The target is ribosome-binding factor A from Candidatus Tectomicrobia, a member of a family that helps the small ribosomal subunit mature. The site combines an exposed β-sheet face, the helices beside it and a loop leading into the C-terminal helix.

Target sequence: MTSYRPARVGELIQAELAQLLLKELKDPRLELTTISHVEVAPDFHHARVYISRMGSAEDQENALAGFQRATGFIRGRLGKRLKLRYVPKLEFVIDTGIAYGVRISSILNELVPQEQDDDPET

The starting binder is an antibody Fv: VH: EVQLVESGGGLVQPGRSLRLSCAASGFTFSFYKMHWVRQAPGKGLEWVSGIGTSSDITDYADSVKGRFTISRDNAKNSLYLQMNSLRAEDTALYYCAKAFLVPGEGLNFMDYWGQGTLVTVSS VL: DIQMTQSPSSLSASVGDRVTITCRASQSVEYRVNWFQHKPGKAPKLLIYGASNLQSGVPSRFSGSGSGTDFTLTISSLQPEDFATYYCQQDNFWLAYTFGQGTKLEIK

Co-folded model of the target and the binder:
């Protein structure tokens, strides 16, 4: 149960997207991009694809647009190569969590010495 | 400064249609999932619909499924809600909200909201 | 699918009091709970995200804790501007978002 099919499908999609990006997707907007990871919904209807692209916000926005325009081609190739009966819809997301992640880590570091629950009487 | 400005609310008769808009500024609109949330008079907040970074990833509350359509135009930094077959129970203040997704942490939250646009459905 | 139940439904307290509002999920949501403040005539405001992270610009008297099914919002020293309705919300980007029914906090 804990090694469920969605996580494995996500890994397969990530690997295939990386190959497509390297060998077949020629759009210049996709240069310098990588696929960070892929999350597949439990019902297999949706997958979230995390895109890492170094550069300006404009570079990242162009990369996102490039992936979005290529969705039909990508889904077609995923269906053929992974032999999926149903290919999830792909949501491409720019990896912006680093900024919140740094802030979250700073907050967690400040809270770790707290250790205990909130005492309502305090 | 993140700003979300809803518009298009008003008074309409049951069975009619209305289209809400939300103009976004102060952030890269295309990077973020967007939502509509409503509050009926005297009631709590109710999630209505969400849309991913592209227009083909959408979801709806059961109460509006089949009647409402969410859409976005990333070039215009705009979110829309087409509301068809309106009912009295759709009367509410409708909010536009921006989501933020933290990859790897699994955190997904509505970090900014608009002021809302009022929809009143009555005879 | 996930139900969020807040307690209490309403609460009266004095300025300076410590206030605690709880939220229970019908199944584990790990730490995926957010807290919102909502005042009449204003937009809802995010206070806490991911159970315990304070949103930028929110006073440090607000704090959140919990994991799994049980979550708490605490105001350490109540101020007059804190009267509002408070909502917990689970965020599951694979399912529809679910709000708790709200807790109305009245001063005095």
């Amino acid at each position: 149960m804990t090694s469920y099919r969605p996580a494995r499908v996500g890994e397969l999609i990530q690997a295939e997207l990386a190959q497509l990006l390297l060998k077949e997707l020629k759009d210049p907007r996709l240069e310098l991009t990588t696929i960070s990871h892929v999350e597949v919904a439990p019902d297999f209807h949706h997958a979230r694809v995390y895109i890492s692209r170094m550069g300006s916000a404009e570079d990242q926005e162009n990369a996102l647009a490039g992936f979005q325009r290529a969705t039909g081609f990508i889904r077609g190739r995923l269906g053929k190569r992974l032999k999926l009966r149903y290919v999830p819809k792909l949501e491409f997301v720019i990896d912006t969590g680093i900024a919140y992640g740094v802030r979250i880590s700073s907050i967690l570091n400040e809270l770790v010495p707290q250790e205990q629950d909130d005492d309502p009487e305090t | 400064e993140v700003q979300l400005v809803e518009s298009g609310g008003g008074l309409v008769q049951p069975g009619r249609s209305l289209r809400l808009s939300c103009a976004a500024s102060g952030f890269t609109f295309s990077f973020y999932k967007m939502h509509w949330v409503r509050q009926a008079p005297g009631k709590g907040l109710e999630w209505v619909s969400g849309i991913g970074t592209s227009s083909d990833i959408t979801d709806y509350a059961d109460s509006v499924k089949g009647r409402f359509t969410i859409s976005r135009d990333n070039a215009k930094n705009s979110l829309y809600l087409q509301m068809n077959s309106l009912r009295a129970e759709d009367t509410a203040l409708y909010y536009c909200a921006k989501a933020f997704l933290v990859p790897g942490e699994g955190l997904n939250f509505m970090d900014y909201w608009g002021q809302g646009t009022l929809v009143t459905v009555s005879s | 699918d996930i139900q969020m139940t807040q307690s209490p439904s309403s609460l009266s307290a004095s300025v300076g009091d410590r206030v605690t509002i709880t939220c229970r999920a019908s199944q584990s949501v790990e730490y995926r709970v957010n807290w919102f403040q909502h005042k009449p005539g204003k937009a809802p405001k995010l206070l806490i995200y991911g159970a315990s992270n304070l949103q930028s610009g929110v006073p440090s008297r607000f704090s959140g804790s919990g994991s799994g099914t049980d979550f708490t919002l605490t105001i350490s020293s109540l101020q007059p501007e804190d009267f509002a309705t408070y909502y917990c919300q689970q965020d599951n980007f694979w399912l529809a978002y679910t709000f708790g029914q709200g807790t109305k906090l009245e001063i005095k």

All structures here are models, and every binding outcome is a prediction drawn from them, with nothing measured. Numbering runs sequentially along each chain, without an antibody scheme. Binder residues carry VH or VL, and the others belong to the target. Each mutant is built on and compared with the incumbent, the best design so far.

The VL Trp94→Gln mutation compromises predicted affinity. In CDR-L3, the indole lies against Glu39, Val40, Ala41, Pro42, His46 and Arg48. With glutamine the complex cannot be modeled reliably, which suggests that this patch needs a broad ring to cover it.

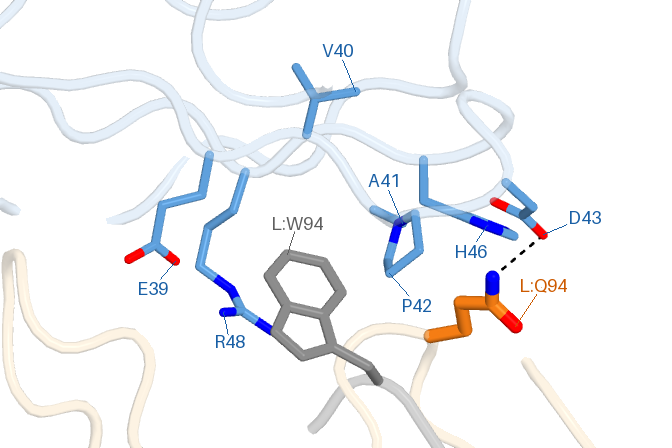
VL Trp94→Gln near Glu39, Pro42, His46 and Arg48, with the old side chain gray, the new one orange and target residues blue. In every panel, a dashed line is a polar contact in that particular model; the discussion ignores those that don't recur across predictions.

The short version for VH Leu101→Glu with VL Gln55→Asp: likely no change in binding. The CDR-H3 leucine rests on Arg48, Tyr50 and Val93, whereas glutamate forms a salt bridge with Arg48 but sits near the like-charged Glu91. In CDR-L2, the aspartate turns a glancing contact with Arg103 into a salt bridge. The pose shifts and VL Trp94 loses part of its patch, so gains and losses may cancel. The starting design stays.

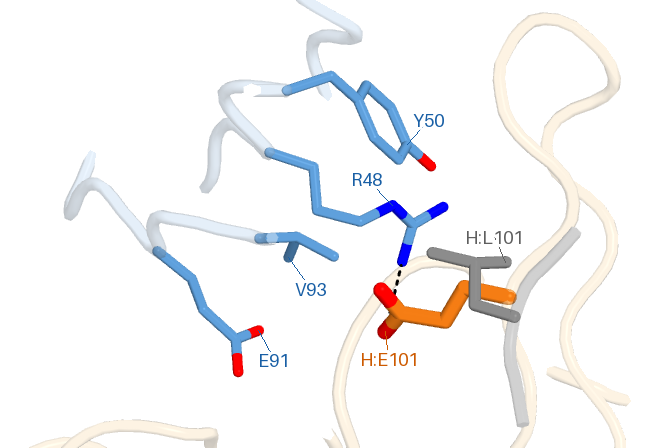
VH Leu101→Glu beside Arg48, Tyr50, Glu91 and Val93.

Bottom line on VH Phe31→Tyr: poorer predicted binding. This CDR-H1 ring nestles against Gln60, Glu61 and Ile94, between helix and sheet. Adding just a hydroxyl leaves no trustworthy pose, perhaps because the niche is snug and ill suited to a polar group.

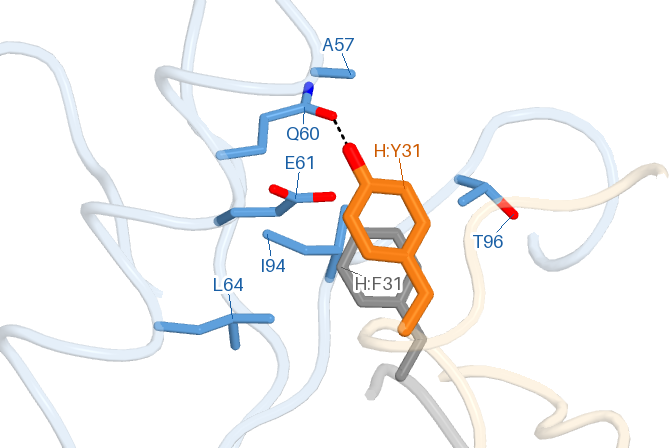
VH Phe31→Tyr among Gln60, Glu61, Leu64 and Ile94.

On the matter of VH Tyr32→Gln with VH Gly52→Glu, modeled binding suffers. The original residues, in CDR-H1 and CDR-H2, only graze Thr96 and Glu91 respectively, yet the mutant has no dependable placement. A new acid near Glu91 or disturbed loop shapes could be responsible, and the two changes cannot be separated.

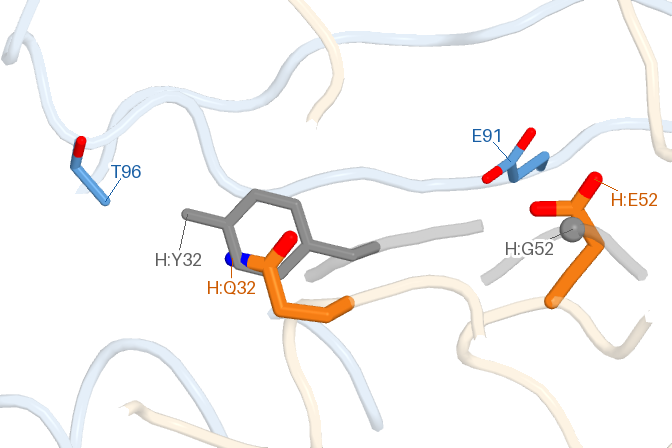
VH Gly52→Glu and VH Tyr32→Gln, with Glu91 and Thr96.

With VH Pro103→Arg, the binder is predicted to bind about as tightly. The CDR-H3 proline touches Tyr50, Asp95 and Gly97. Arginine keeps Tyr50, trades Gly97 for His37 and forms a salt bridge with Asp95. That pairing may only repay the cost of ordering a long side chain, and the proline stays.

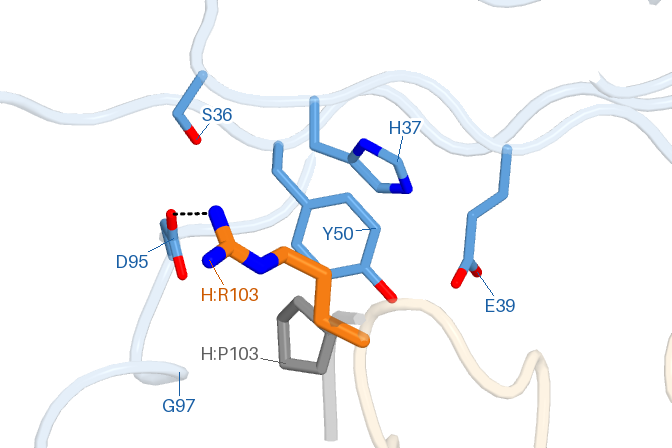
VH Pro103→Arg near His37, Tyr50, Asp95 and Gly97.

When VH Glu105→Gln is applied, the modeled association should strengthen. The CDR-H3 glutamate has no stable partner, and glutamine only brushes Glu39, Val102 and Ile104. Around it, however, VH Gly104 gains a backbone hydrogen bond to Glu39 and VL Tyr31 meets Ile104, although VH Leu101 leaves Tyr50. Removing a negative charge plausibly lets the loop settle nearer Glu39. This mutant becomes the incumbent.

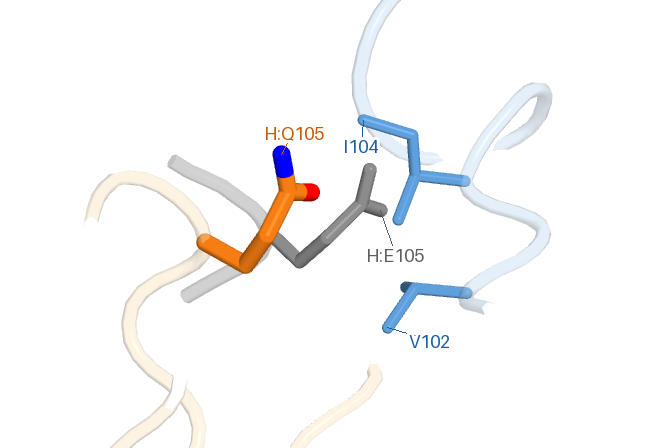
VH Glu105→Gln beside target Val102 and Ile104.

The pair VH Asp56→Asn and VH Phe109→Leu lowers predicted affinity. The CDR-H2 aspartate has a backbone hydrogen bond with Lys89, and the CDR-H3 phenylalanine leans on Tyr100. Neither replacement keeps a lasting contact. The pose shifts, making some new interactions but separating VH Ile57 from Lys89 and VL Tyr31 from Ile104. Either change could be the cause.

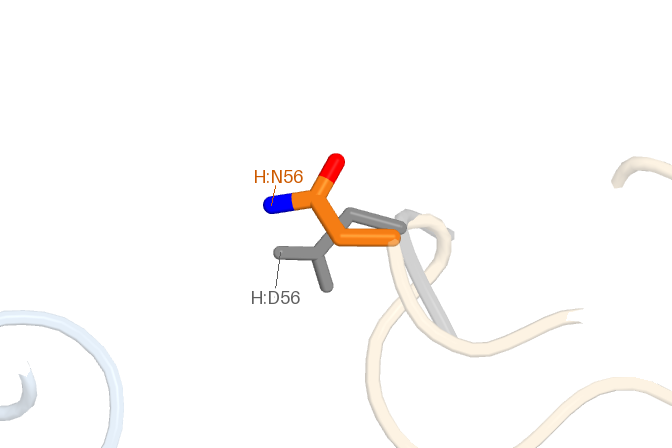
VH Asp56→Asn, with the old binder laid onto the new pose and no target residue near enough to draw.

The short version for VH Ser30→Tyr: likely much worse binding. The CDR-H1 serine hydrogen-bonds to Glu61, and with tyrosine no credible complex emerges. My reading is that so large a ring cannot fit against the helix while preserving that bond.

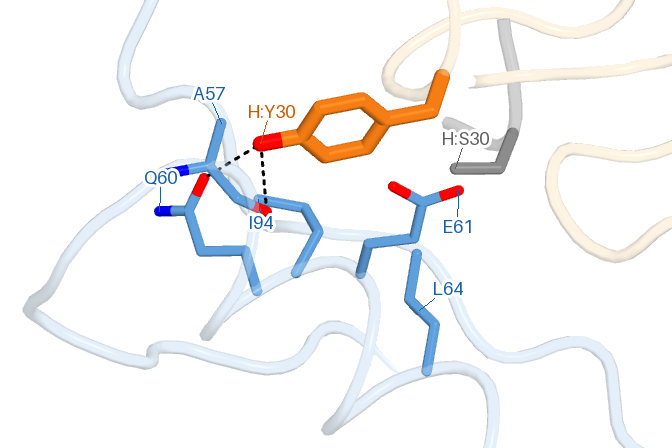
VH Ser30→Tyr near Ala57, Gln60, Glu61 and Leu64.

Bottom line on VH Phe100→Asn: predicted binding essentially unaffected. The CDR-H3 ring contacts Ile98 and Tyr100, while asparagine retains only Tyr100. Elsewhere VH Leu101 regains Tyr50 and CDR-H2 loosens from Lys89. The ring seems dispensable, but removing it brings no advantage, so the incumbent stands.

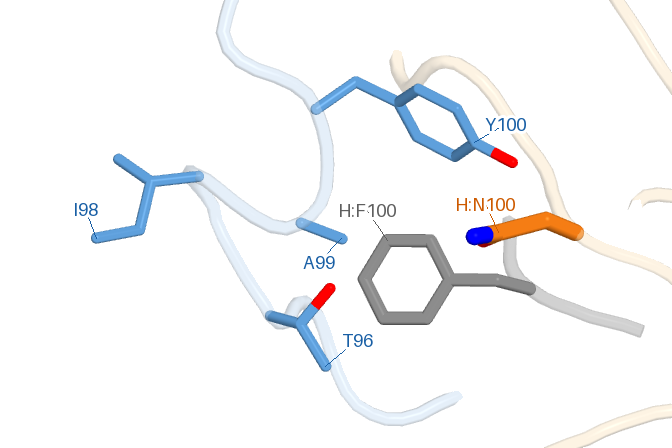
VH Phe100→Asn beside target Ile98 and Tyr100.

On the matter of VH Phe31→Asp, predicted binding suffers badly. In the incumbent, the ring sits among Gln60, Glu61, Leu64 and Ile94, and the aspartate mutant cannot be placed with confidence. It presumably strips away nonpolar contact while setting a charge beside Glu61. Together with the tyrosine result, this points to a niche that prefers a plain hydrophobic ring.

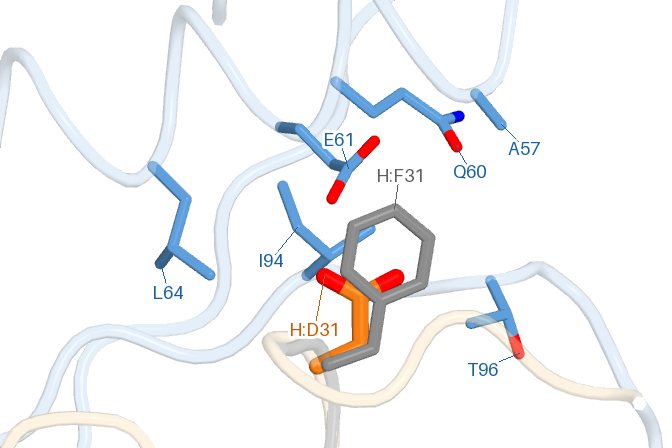
VH Phe31→Asp on the earlier design's pose, among Gln60, Glu61, Leu64 and Ile94.

With VL Ser52→Lys, the binder appears in the model to bind less tightly. The CDR-L2 serine just reaches Arg103, and lysine finds no regular partner. VH Pro103 picks up Gly97, but VL Tyr31 loses Ile104. Repulsion from Arg103 is possible, though the contacts do not establish it.

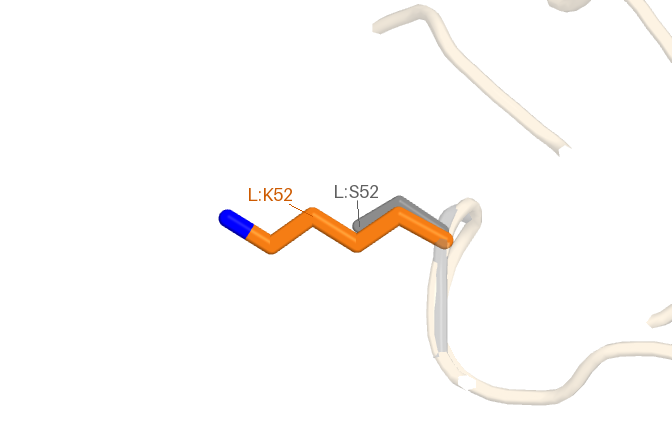
VL Ser52→Lys, with the old binder laid onto the new pose and no target residue within drawing range.

When VH Lys33→Asp is applied, the predicted grip on the target should strengthen. The CDR-H1 lysine sits close to Arg48, positive against positive, and aspartate replaces that with a salt bridge. The gain seems to outweigh the new acid's proximity to Glu91, along with the loss of the VH Gly104 bond to Glu39 and the VL Trp94 contact with Val40. This is the new incumbent.

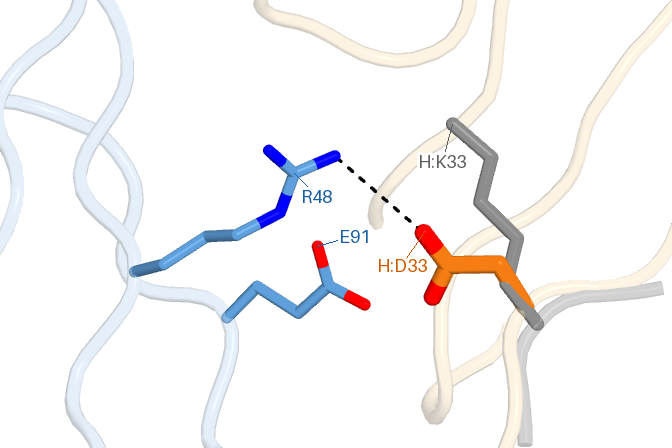
VH Lys33→Asp with Arg48 and Glu91.

The VH Pro103→Tyr mutation compromises computed affinity. Proline touches Tyr50 and Asp95, whereas tyrosine keeps Asp95 but exchanges Tyr50 for Ser36. The pose moves, giving VL Arg32 a salt bridge with Glu39 while pulling VL Tyr31 off Ile104 and Leu108. Since arginine was tolerated here and kept Tyr50, the trouble may be the rigid ring more than size alone.

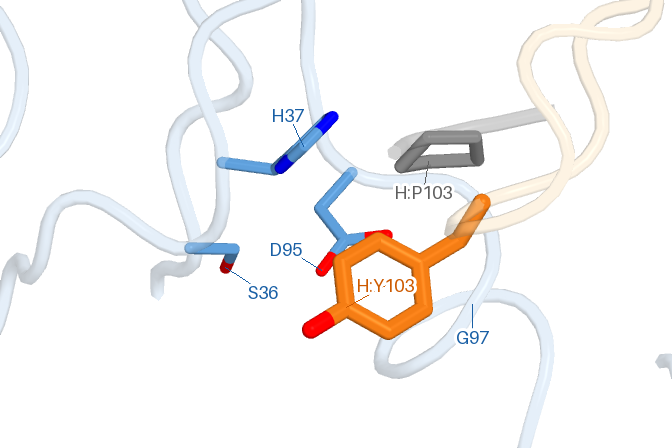
VH Pro103→Tyr near Ser36, His37 and Asp95, with the old binder laid onto the new pose.

The short version for VH Asp33→Glu with VH Leu101→Ala: likely much better binding. Glutamate keeps the Arg48 salt bridge and now lies against Glu91, despite their like charges. Alanine gives up the leucine's contacts with Arg48 and Val93 and touches Tyr50. VH Gly104 and VH Gln105 both gain backbone hydrogen bonds to Glu39, though VL Tyr31 loses Leu108. A longer acid and a smaller neighbor may let CDR-H3 seat better, but neither change can be credited alone. Both enter the incumbent.

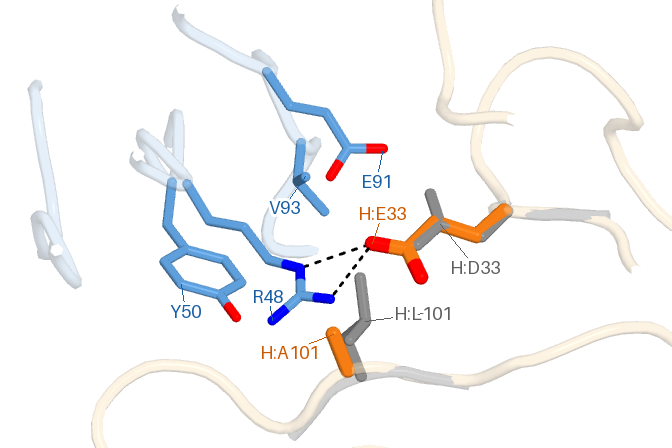
VH Asp33→Glu and VH Leu101→Ala, with Arg48, Tyr50, Glu91 and Val93.

Bottom line on VH Phe100→Thr with VH Ala101→Pro: predicted binding about the same. Threonine keeps Tyr100 and drops Ile98, as asparagine did, and proline preserves the contact with Tyr50. VH Asn108 reaches Arg48, while VH Asp111 loses its hydrogen bond to Tyr100 and VH Phe31 leaves Thr96. Both positions seem to accept compact residues, and the incumbent is retained.

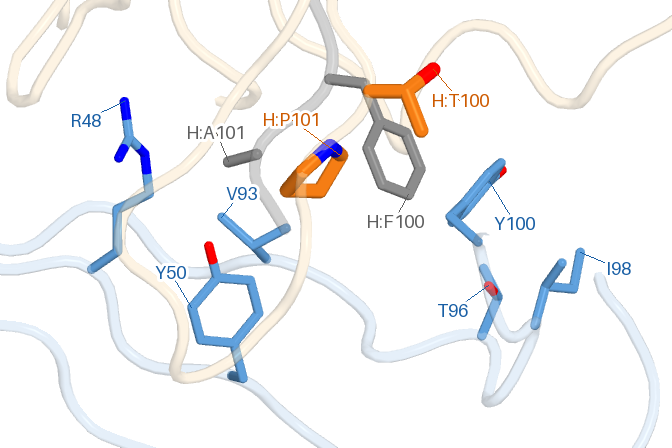
VH Phe100→Thr and VH Ala101→Pro, with target Arg48, Tyr50, Ile98 and Tyr100.

The best design overall carries VH Lys33→Glu, VH Leu101→Ala and VH Glu105→Gln. Its interface is modeled with confidence, and it is predicted to bind far better than the start.

Final sequence: VH: EVQLVESGGGLVQPGRSLRLSCAASGFTFSFYEMHWVRQAPGKGLEWVSGIGTSSDITDYADSVKGRFTISRDNAKNSLYLQMNSLRAEDTALYYCAKAFAVPGQGLNFMDYWGQGTLVTVSS VL: DIQMTQSPSSLSASVGDRVTITCRASQSVEYRVNWFQHKPGKAPKLLIYGASNLQSGVPSRFSGSGSGTDFTLTISSLQPEDFATYYCQQDNFWLAYTFGQGTKLEIK

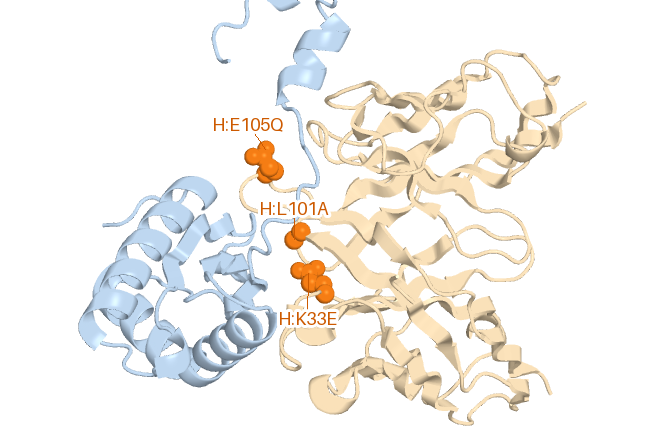
The final complex, with the target pale blue, the binder pale orange and side chains that differ from the start as orange spheres.

For this target, the predictions favor phenylalanine at VH 31 against Leu64 and Ile94, a small hydrogen-bonding residue at VH 30 for Glu61, and tryptophan at VL 94 over His46 and Arg48. They favor an acid at VH 33 to pair with Arg48, best as glutamate combined with alanine at VH 101. A neutral residue at VH 105 suits a CDR-H3 whose backbone bonds to Glu39. VH Asp56 and VH Phe109 are worth keeping for Lys89 and Tyr100, although they were only changed together, while VH 100 is permissive.

The models argue against polar replacements at VH 31 or VL 94, tyrosine at VH 30 or VH 103, and lysine at VH 33 or VL 52. An added salt bridge does not guarantee a predicted gain, and the more promising move seems to be relieving an existing charge conflict while preserving the aromatic contacts at VH 31 and VL 94.